# Minibinder substitutions against a Limisphaerales YlbF family regulator

Target, a YlbF family regulator from Limisphaerales (possibly a single domain): MSQSDAIGQKTRELCETILEDAGFKSAQQRIQAFLEDEKARTQYEEVVRLGQSLRRKQQFGEPLSEEEIEQFEKAREELLANEVARGFLDAQTELEEMRQAIQQQVALTMELGRMPTREDMDGCGCGSGCGCH

Starting binder, 90 residues: GLSKEERAKLAIDAFLNKESSGKRAAALSSLSFLLNIAKNKDPKIVIDIIKLHFYFLDEEAIREVAKQAGISEEIIEKGKKAYEEEVAEQ

Predicted structure:
Amino acid sequence: MSQSDAIGQKTRELCETILEDAGFKSAQQRIQAFLEDEKARTQYEEVVRLGQSLRRKQQFGEPLSEEEIEQFEKAREELLANEVARGFLDAQTELEEMRQAIQQQVALTMELGRMPTREDMDGCGCGSGCGCH
Amino acid sequence: GLSKEERAKLAIDAFLNKESSGKRAAALSSLSFLLNIAKNKDPKIVIDIIKLHFYFLDEEAIREVAKQAGISEEIIEKGKKAYEEEVAEQ
């Protein structure tokens, strides 16, 4: 199905607004700083690696080593103390929240055949079984 | 209260969150966004991003996003091998 001129025009306008948004620009800058900071990247990778090792043990029913849990928590504390890494984590959350809000409003409008209300947006509007991924 | 293992699970899920119902889409978006920023930078950064996302996504998803971002097969394969080596050492 091809987009109509009107829907296509508004979609392009939305995208232009996203690119000019101060929050979006700030998030991009924080992500760029993170990608150029080898220490912050190494700290984030360590937390991910340690966490995945523990998660795999939980999935297979293996007991978790207290030493491994302490290593993960220490690495996580050090990561959160790094301002560049915190900026990256916050930027990812902010961008995902923006994406989810836009996607949800569009999806609900098409599914409901009407403008979503605030109540629809807050709880997916459909109760259990709604795919709010 | 919560056992040490239960608290660890909550902390792990907060950072890794594949089990959170909305986080696969977030991981795909993050991968695409990071690769498009990083592809004009040091290839080692791109390899690290790809390696990292193997902790969150399946190989087919990673390859599709990386190819759409214009990442070479050589770099994708280096990221995959780096992940496999890291997991094998644990």
């Amino acid at each position: 199905m091809s987009q109509s001129d009107a829907i296509g025009q508004k979609t392009r306008e939305l995208c232009e607004t996203i690119l000019e948004d101060a929050g979006f620009k700030s998030a991009q800058q924080r992500i760029q700083a993170f990608l150029e900071d080898e220490k912050a990247r190494t700290q984030y990778e360590e937390v991910v690696r340690l966490g995945q090792s523990l998660r795999r043990k939980q999935q297979f029913g293996e007991p978790l080593s207290e030493e491994e849990i302490e290593q993960f928590e220490k690495a996580r504390e050090e990561l959160l103390a790094n301002e560049v890494a915190r900026g990256f984590l916050d930027a990812q959350t902010e961008l995902e929240e923006m994406r989810q809000a836009i996607q949800q409003q569009v999806a609900l409008t098409m599914e409901l055949g009407r403008m979503p209300t605030r109540e629809d947006m807050d709880g997916c509007g459909c109760g259990s079984g709604c795919g709010c991924h | 209260g919560l056992s040490k293992e239960e608290r660890a699970k909550l902390a792990i899920d907060a950072f890794l969150n594949k089990e959170s119902s909305g986080k696969r889409a977030a991981a795909l978006s993050s991968l695409s966004f990071l690769l498009n920023i990083a592809k004009n930078k040091d290839p080692k950064i791109v390899i690290d991003i790809i390696k990292l996302h193997f902790y969150f996504l399946d190989e087919e998803a990673i390859r599709e996003v990386a190819k759409q971002a214009g990442i070479s097969e050589e770099i994708i394969e280096k990221g995959k091998k780096a992940y496999e080596e890291e997991v094998a050492e644990q």

The site was mostly helical. It combined nonpolar target residues, including Ile31, Leu35, Val48, Phe72 and Phe88, with charged ones such as Glu45, Arg49, Arg55 and Glu66. The binder met it mainly through helices 1 to 3.

All structures and binding outcomes here were computed, and none was measured. Each mutant was made from the best design so far and compared with it, and its substitutions were carried forward only if the prediction improved.

## L16I

Binder Leu16, in helix 1, lay against target Val48, Gly51, Gln52 and Arg55. The predicted interaction between the target and the L16I mutant was unaffected. Ile16 reached only Gly51 and Arg55, and binder Ile12 lost touch with Gly51. The patch apparently tolerated a differently branched side chain.

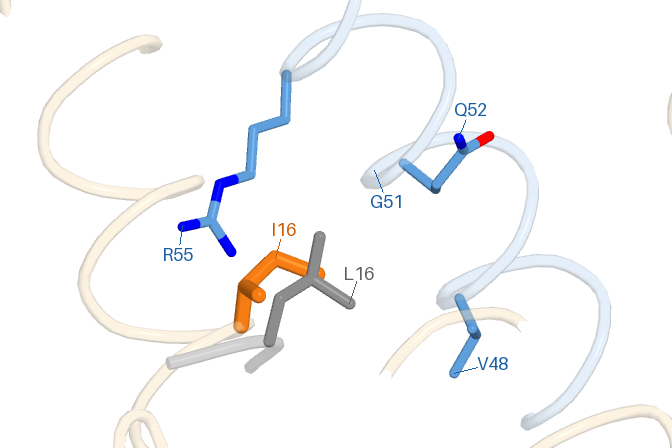
L16I with target Val48, Gly51, Gln52 and Arg55, showing the old side chain in gray, the new one in orange and target residues in blue. Dashes in these pictures mark polar contacts in a single prediction; a bond that most other predictions lack is treated as absent in the text.

## S21L

Binder Ser21 sat in a loop, without lasting target contact. On this prediction, S21L would make binding no different. Leu21 grazed target Tyr44 and Gln92, while binder Glu19 paired with target Arg76 and binder Ser20 met Tyr44. Binder Leu16 and Leu52 lost target Val48 and Glu45, respectively, so gains and losses may have cancelled.

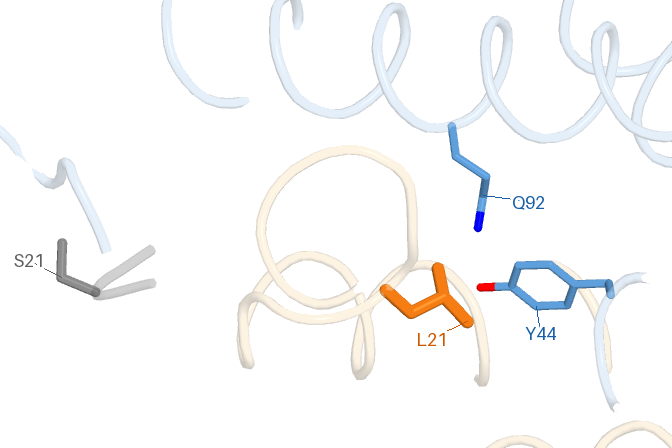
S21L with target Tyr44 and Gln92, the old binder superimposed on the new pose.

## S21Y

The same free loop serine became tyrosine. Here S21Y kept predicted binding steady. Tyr21 rested on target Tyr44 and hydrogen-bonded to Gln92. The binder's Glu19 and Ser20 contacts appeared again, and its Leu16 again left target Val48. Contacts from a flexible loop may barely repay the cost of holding it still.

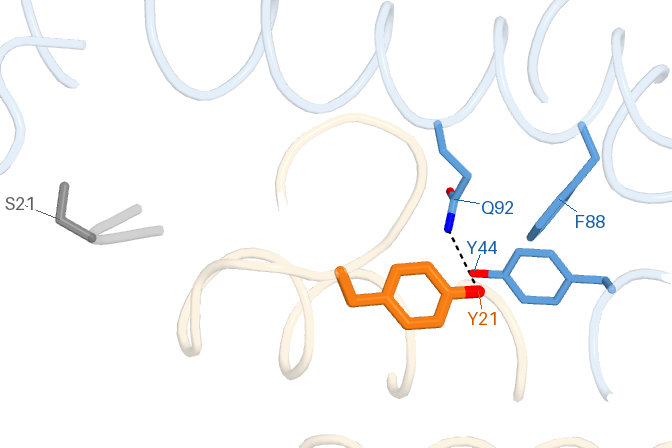
S21Y with target Tyr44, Phe88 and Gln92, the old binder overlaid on the new pose.

## E5L, L16I and L34A

In binder helix 1, Glu5 touched target Leu64, and Leu16 covered the patch around Gly51. In helix 2, Leu34 lay against target Leu35 and Phe88. The modelled interaction with this mutant suffered severely, and no reliable pose emerged. Since L16I alone had been neutral, suspicion fell on the other substitutions or the combination. Alanine at 34 would remove much of a hydrophobic contact, but it was not tested separately.

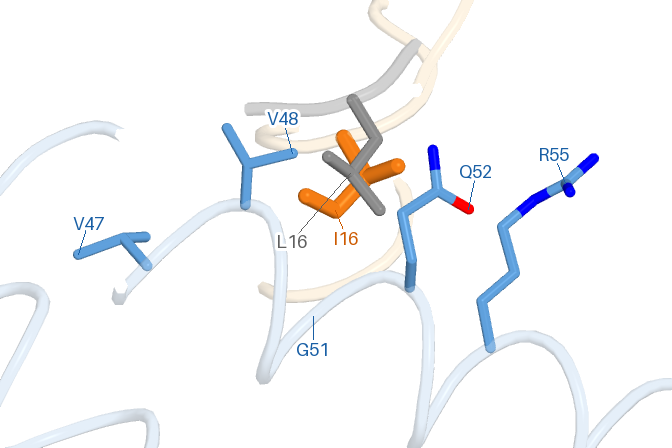
L16I with target Val47, Val48, Gly51, Gln52 and Arg55.

## K4R, A26F and F33I

Binder Lys4, in helix 1, touched target Glu66 and formed a salt bridge with Glu70. In helix 2, Ala26 met target Glu96, and Phe33 lay across Phe24, Gln28, Ile31 and Leu95. On this prediction, the substitutions together would make binding stronger, and the mutant became the best design so far.

Arg4 paired with target Glu66 and Glu73 and leaned on Ile69. Phe26 covered target Gln92 as well as Glu96, whereas Ile33 retained only Leu95, and binder Leu16 lost Val48. Arginine's reach among the acids or the broader surface of Phe26 could have helped, but this mutant could not separate them.

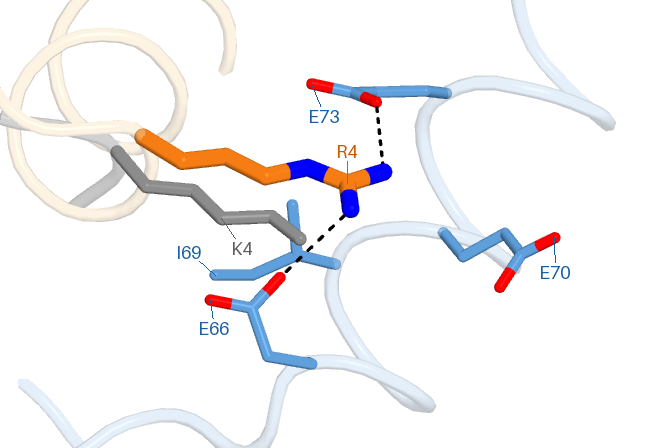
K4R with target Glu66, Ile69, Glu70 and Glu73.

## E5D, L52F and Y55F

Binder Glu5 hydrogen-bonded to the backbone of target Leu64. In helix 3, Leu52 touched target Tyr44, Glu45 and Val48, while Tyr55 lay along Val48, Arg49 and Gln52, with a backbone hydrogen bond to Gln52. Here the substitutions lowered predicted binding.

The shorter Asp5 lost its hydrogen bond, Phe52 lost Val48, and Phe55 only brushed Gln52. Binder Lys41 gained contact with target Gln32. A poorer fit of helix 3 was a plausible cause, though the loss at position 5 could also have mattered.

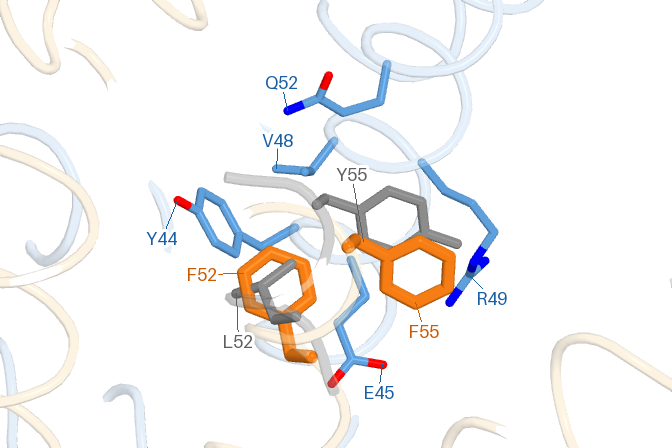
L52F and Y55F with target Tyr44, Glu45, Val48, Arg49 and Gln52.

## K18Y

Binder Lys18, a loop residue, had no consistent partner on the target. The computed interaction with the K18Y mutant was unaffected. Tyr18 just reached target Tyr44 and Gln92, probably burying too little of its ring to matter.

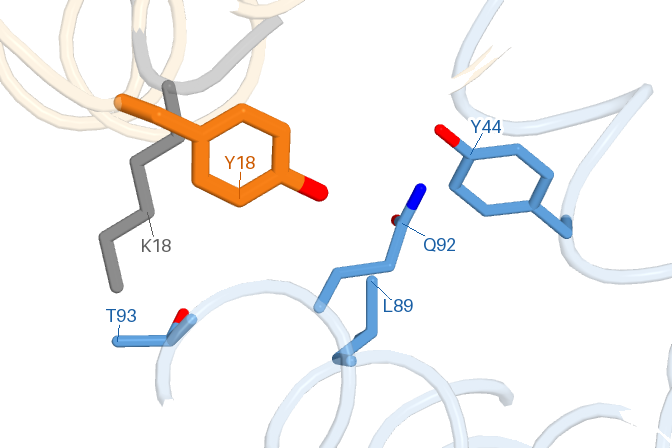
K18Y with target Tyr44, Leu89, Gln92 and Thr93.

## Q90D

Gln90, the binder's last residue, lightly touched target Arg49 and Ser53. On this prediction, Q90D would leave binding much as it was. Asp90 formed a salt bridge with Arg49, but an ion pair at a chain end is likely to be mobile and to compete with water.

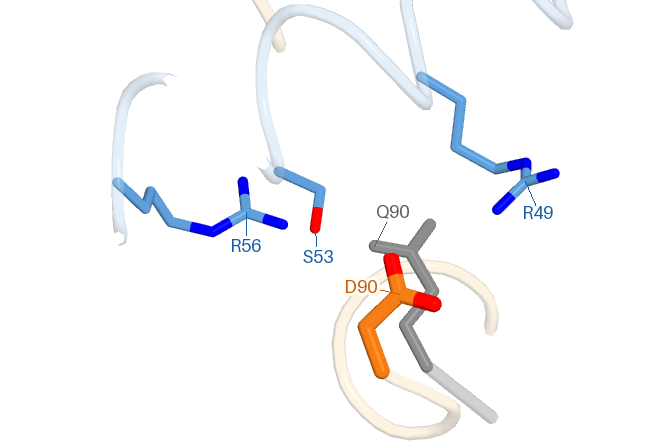
Q90D with target Arg49, Ser53 and Arg56.

## R4K

Binder Arg4 paired with target Glu66 and Glu73 and touched Ile69. Here the return to lysine kept predicted binding steady, so Arg4 stayed. Lys4 held only Glu66. Either positive side chain seemed adequate, suggesting that K4R was not the main source of the earlier gain.

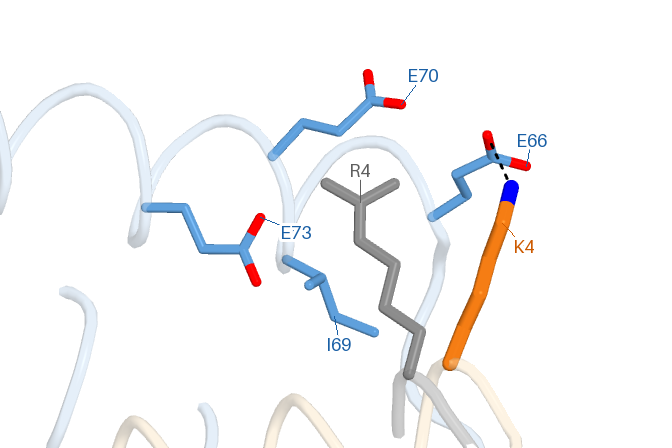
R4K with target Glu66, Ile69, Glu70 and Glu73.

## L34M

Binder Leu34 rested on target Leu35 and Phe88. The predicted interaction between the target and the L34M mutant benefited, making it the best design so far. Met34 kept the same partners, and salt bridges appeared in helix 3, from binder Lys44 to target Glu38 and from binder Asp48 to target Arg41. Methionine is hydrophobic but unbranched and flexible, which may have let the neighboring helix settle more favorably.

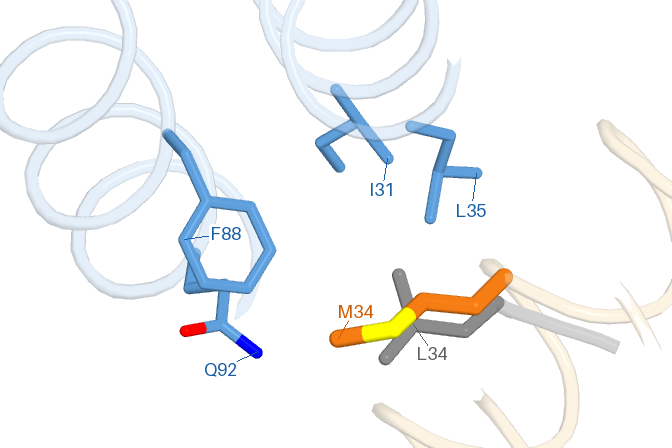
L34M with target Ile31, Leu35, Phe88 and Gln92.

## E86R

Binder Glu86, in helix 5, lay against target Arg49. On this prediction, E86R would strengthen binding, and it joined the best design so far.

Arg86 formed a salt bridge with target Glu46 and still touched Arg49 despite their like charges. Binder Lys51 and Tyr55 closed onto target Glu45, Tyr55 with a hydrogen bond, and binder Asp48 no longer sat near that acid. Binder Asn17 lost a hydrogen bond to target Arg55, and binder Leu52 lost Val48. A better charge match around target Glu45 and Glu46 probably outweighed these costs.

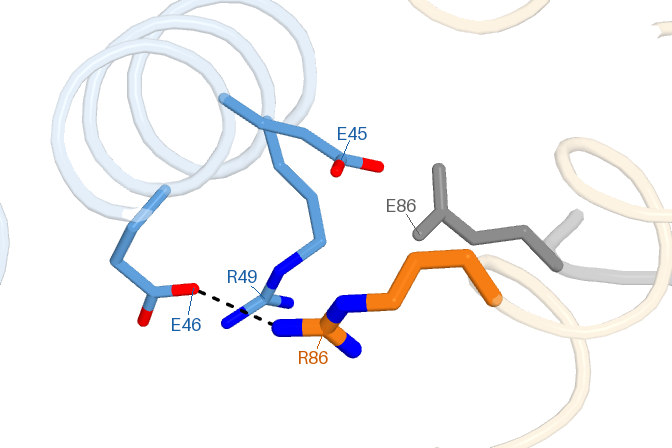
E86R with target Glu45, Glu46 and Arg49.

## N40G

Binder Asn40, in the loop after helix 2, made no sustained target contact. Here N40G left predicted binding level. Gly40 made none either, and the loop apparently accepted the added flexibility.

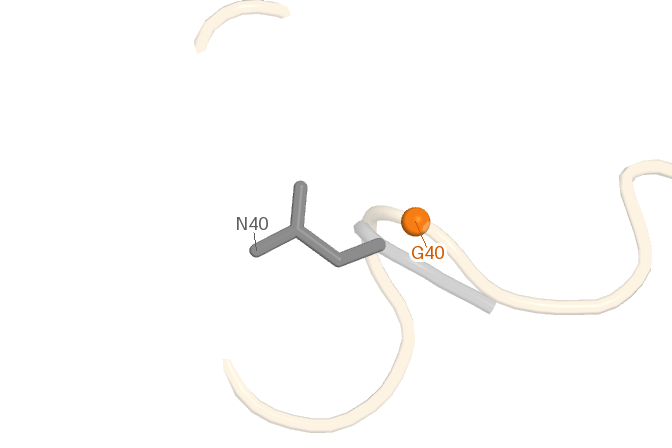
N40G, with no target residue near enough to draw.

## A11G, I12G and A38V

In binder helix 1, Ala11 grazed target Phe72, and Ile12 lay against Gly51, Leu54 and Phe72. In helix 2, Ala38 grazed target Leu35. The modelled interaction with this mutant was essentially unaffected.

Both glycines merely brushed Phe72, Val38 remained marginal at Leu35, and binder Leu16 lost target Arg55. Removing hydrophobic packing and putting glycines in a helix would normally be costly, and the contacts did not explain the tolerance.

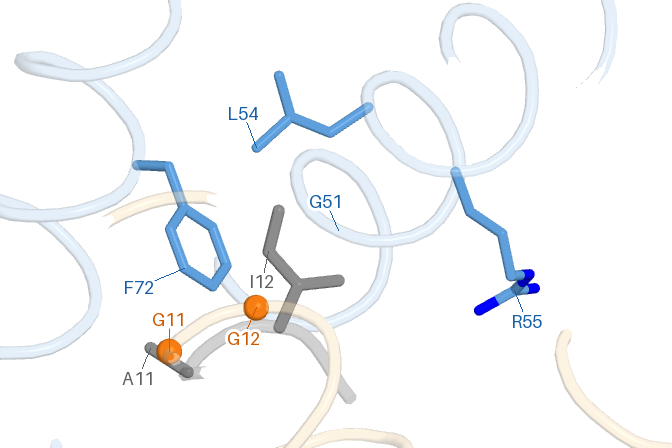
I12G and A11G with target Gly51, Leu54, Arg55 and Phe72.

## K9P, N17P and I33F

Binder Lys9, in helix 1, touched target Gln58, loop residue Asn17 had no regular partner, and Ile33, in helix 2, skimmed target Ile31 and Leu95. On this prediction, the substitutions would make binding no different.

Pro9 kept Gln58, and Pro17 and binder Leu16 made backbone hydrogen bonds to target Arg55. Phe33 regained target Phe24 and Gln28 and packed more fully on Ile31 and Leu95. Binder Arg4 gained packing on target Glu66, while binder Glu5 and Phe15 lost Leu64 and Val48, respectively. Proline strain in helix 1 may have offset the gains, or the ring at 33 may have mattered little.

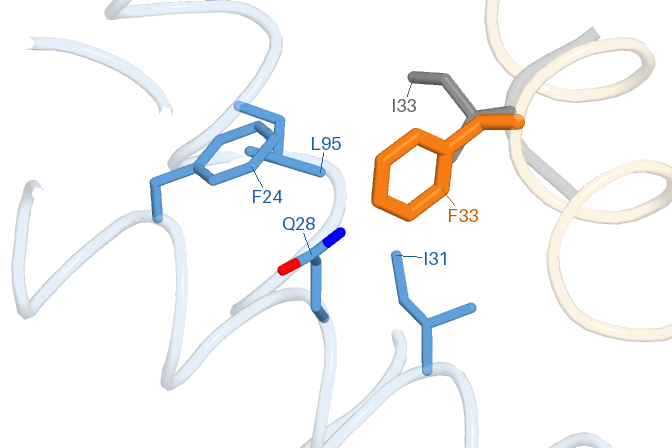
I33F with target Phe24, Gln28, Ile31 and Leu95.

## L10E

Binder Leu10, in helix 1, did not engage the target. Here L10E kept computed binding steady. Glu10 also stayed clear of the interface, which probably explained why a charge was acceptable.

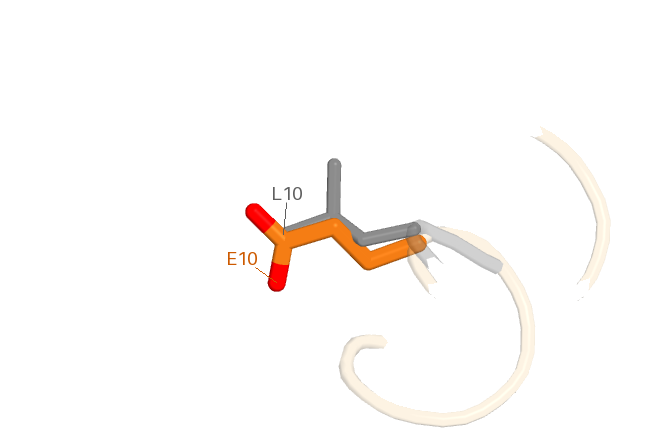
L10E, with no target residue close enough to show.

## E5R, S20E and M34N

Binder Glu5 touched target Leu64, loop residue Ser20 grazed target His133, and Met34 lay on target Leu35 and Phe88. The predicted interaction with this mutant suffered.

Arg5 only skimmed target Gln58, Gly61 and Leu64, Glu20 had no stable contact, and Asn34 kept Leu35 but lost Phe88. A short polar amide would suit that greasy patch poorly, consistent with the earlier result for alanine. However, both mutants also replaced Glu5, so position 34 could not take the blame alone.

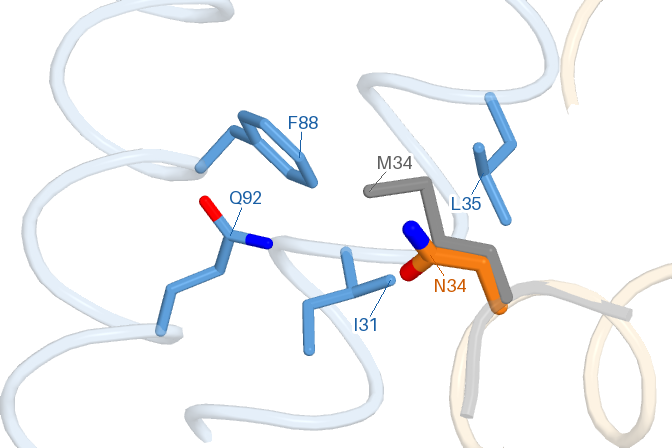
M34N with target Ile31, Leu35, Phe88 and Gln92.

## L57H

Binder Leu57, in the loop after helix 3, had no persistent target contact. On this prediction, L57H would make binding weaker. His57 had none either, so the contacts offered no explanation. The leucine may have supported the binder's own fold beside Tyr55 and Phe56.

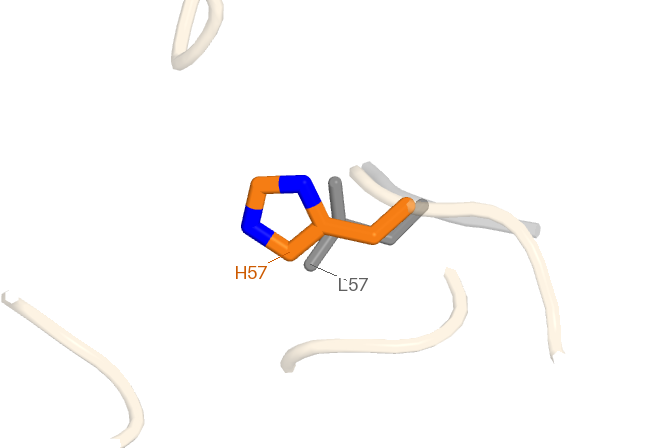
L57H, with no target residue within drawing range.

## S21F

Binder Ser21 still lacked a steady partner on the target. Here S21F left predicted binding unchanged. Phe21 rested on target Phe88, and binder Asn17 regained its hydrogen bond to target Arg55. As with leucine and tyrosine, extra contact from this loop seemed to be worth little.

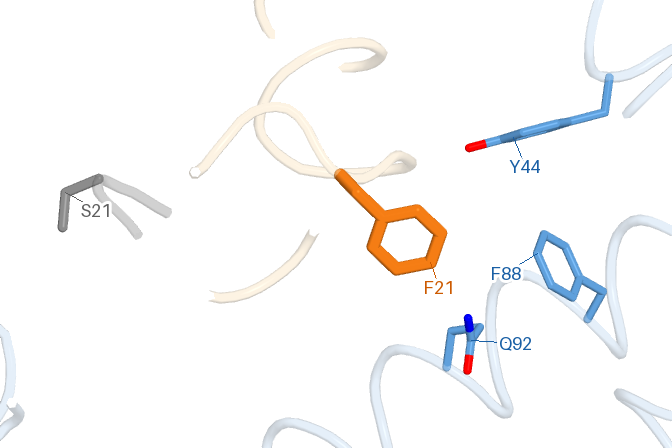
S21F with target Tyr44, Phe88 and Gln92, the old binder superimposed on the new pose.

## Final design

The best design overall carried K4R, A26F, F33I, L34M and E86R. It was predicted to bind far better than the starting design, with a confidently modelled interface.

Final binder: GLSREERAKLAIDAFLNKESSGKRAFALSSLSIMLNIAKNKDPKIVIDIIKLHFYFLDEEAIREVAKQAGISEEIIEKGKKAYEERVAEQ

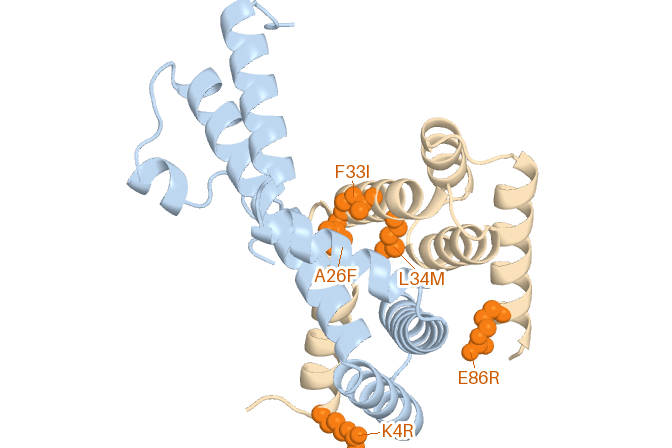
The whole final complex, with the target in pale blue, the binder in pale orange and side chains that differ from the start as orange spheres.

## What this target wanted from a binder

The predictions favored a flexible hydrophobic residue at binder position 34, against target Leu35 and Phe88, and a long positive side chain at 86, reaching target Glu46. Met34 and Arg86 were the only gains shown in isolation. Arginine or lysine served at position 4 beside target Glu66, while Phe26, over target Gln92 and Glu96, remained a plausible but unproven contributor.

Nonpolar binder residues supplied much of the remaining interface: Phe15, Leu16 and Phe56 around target Val48, and Ile37, Ile45 and Ile49 around target Leu35. Binder Leu52 and Tyr55 lay on target Glu45, and binder Lys41, Lys44, Asp48 and Lys51 complemented nearby target charges. Most of these positions were never varied.

The predictions disfavored histidine at binder position 57 and combinations that put a small or polar residue at 34 or phenylalanines at 52 and 55. Each of those combinations also replaced Glu5, so keeping it was the cautious choice. New contacts from binder positions 18, 21 and 90 brought no predicted gain.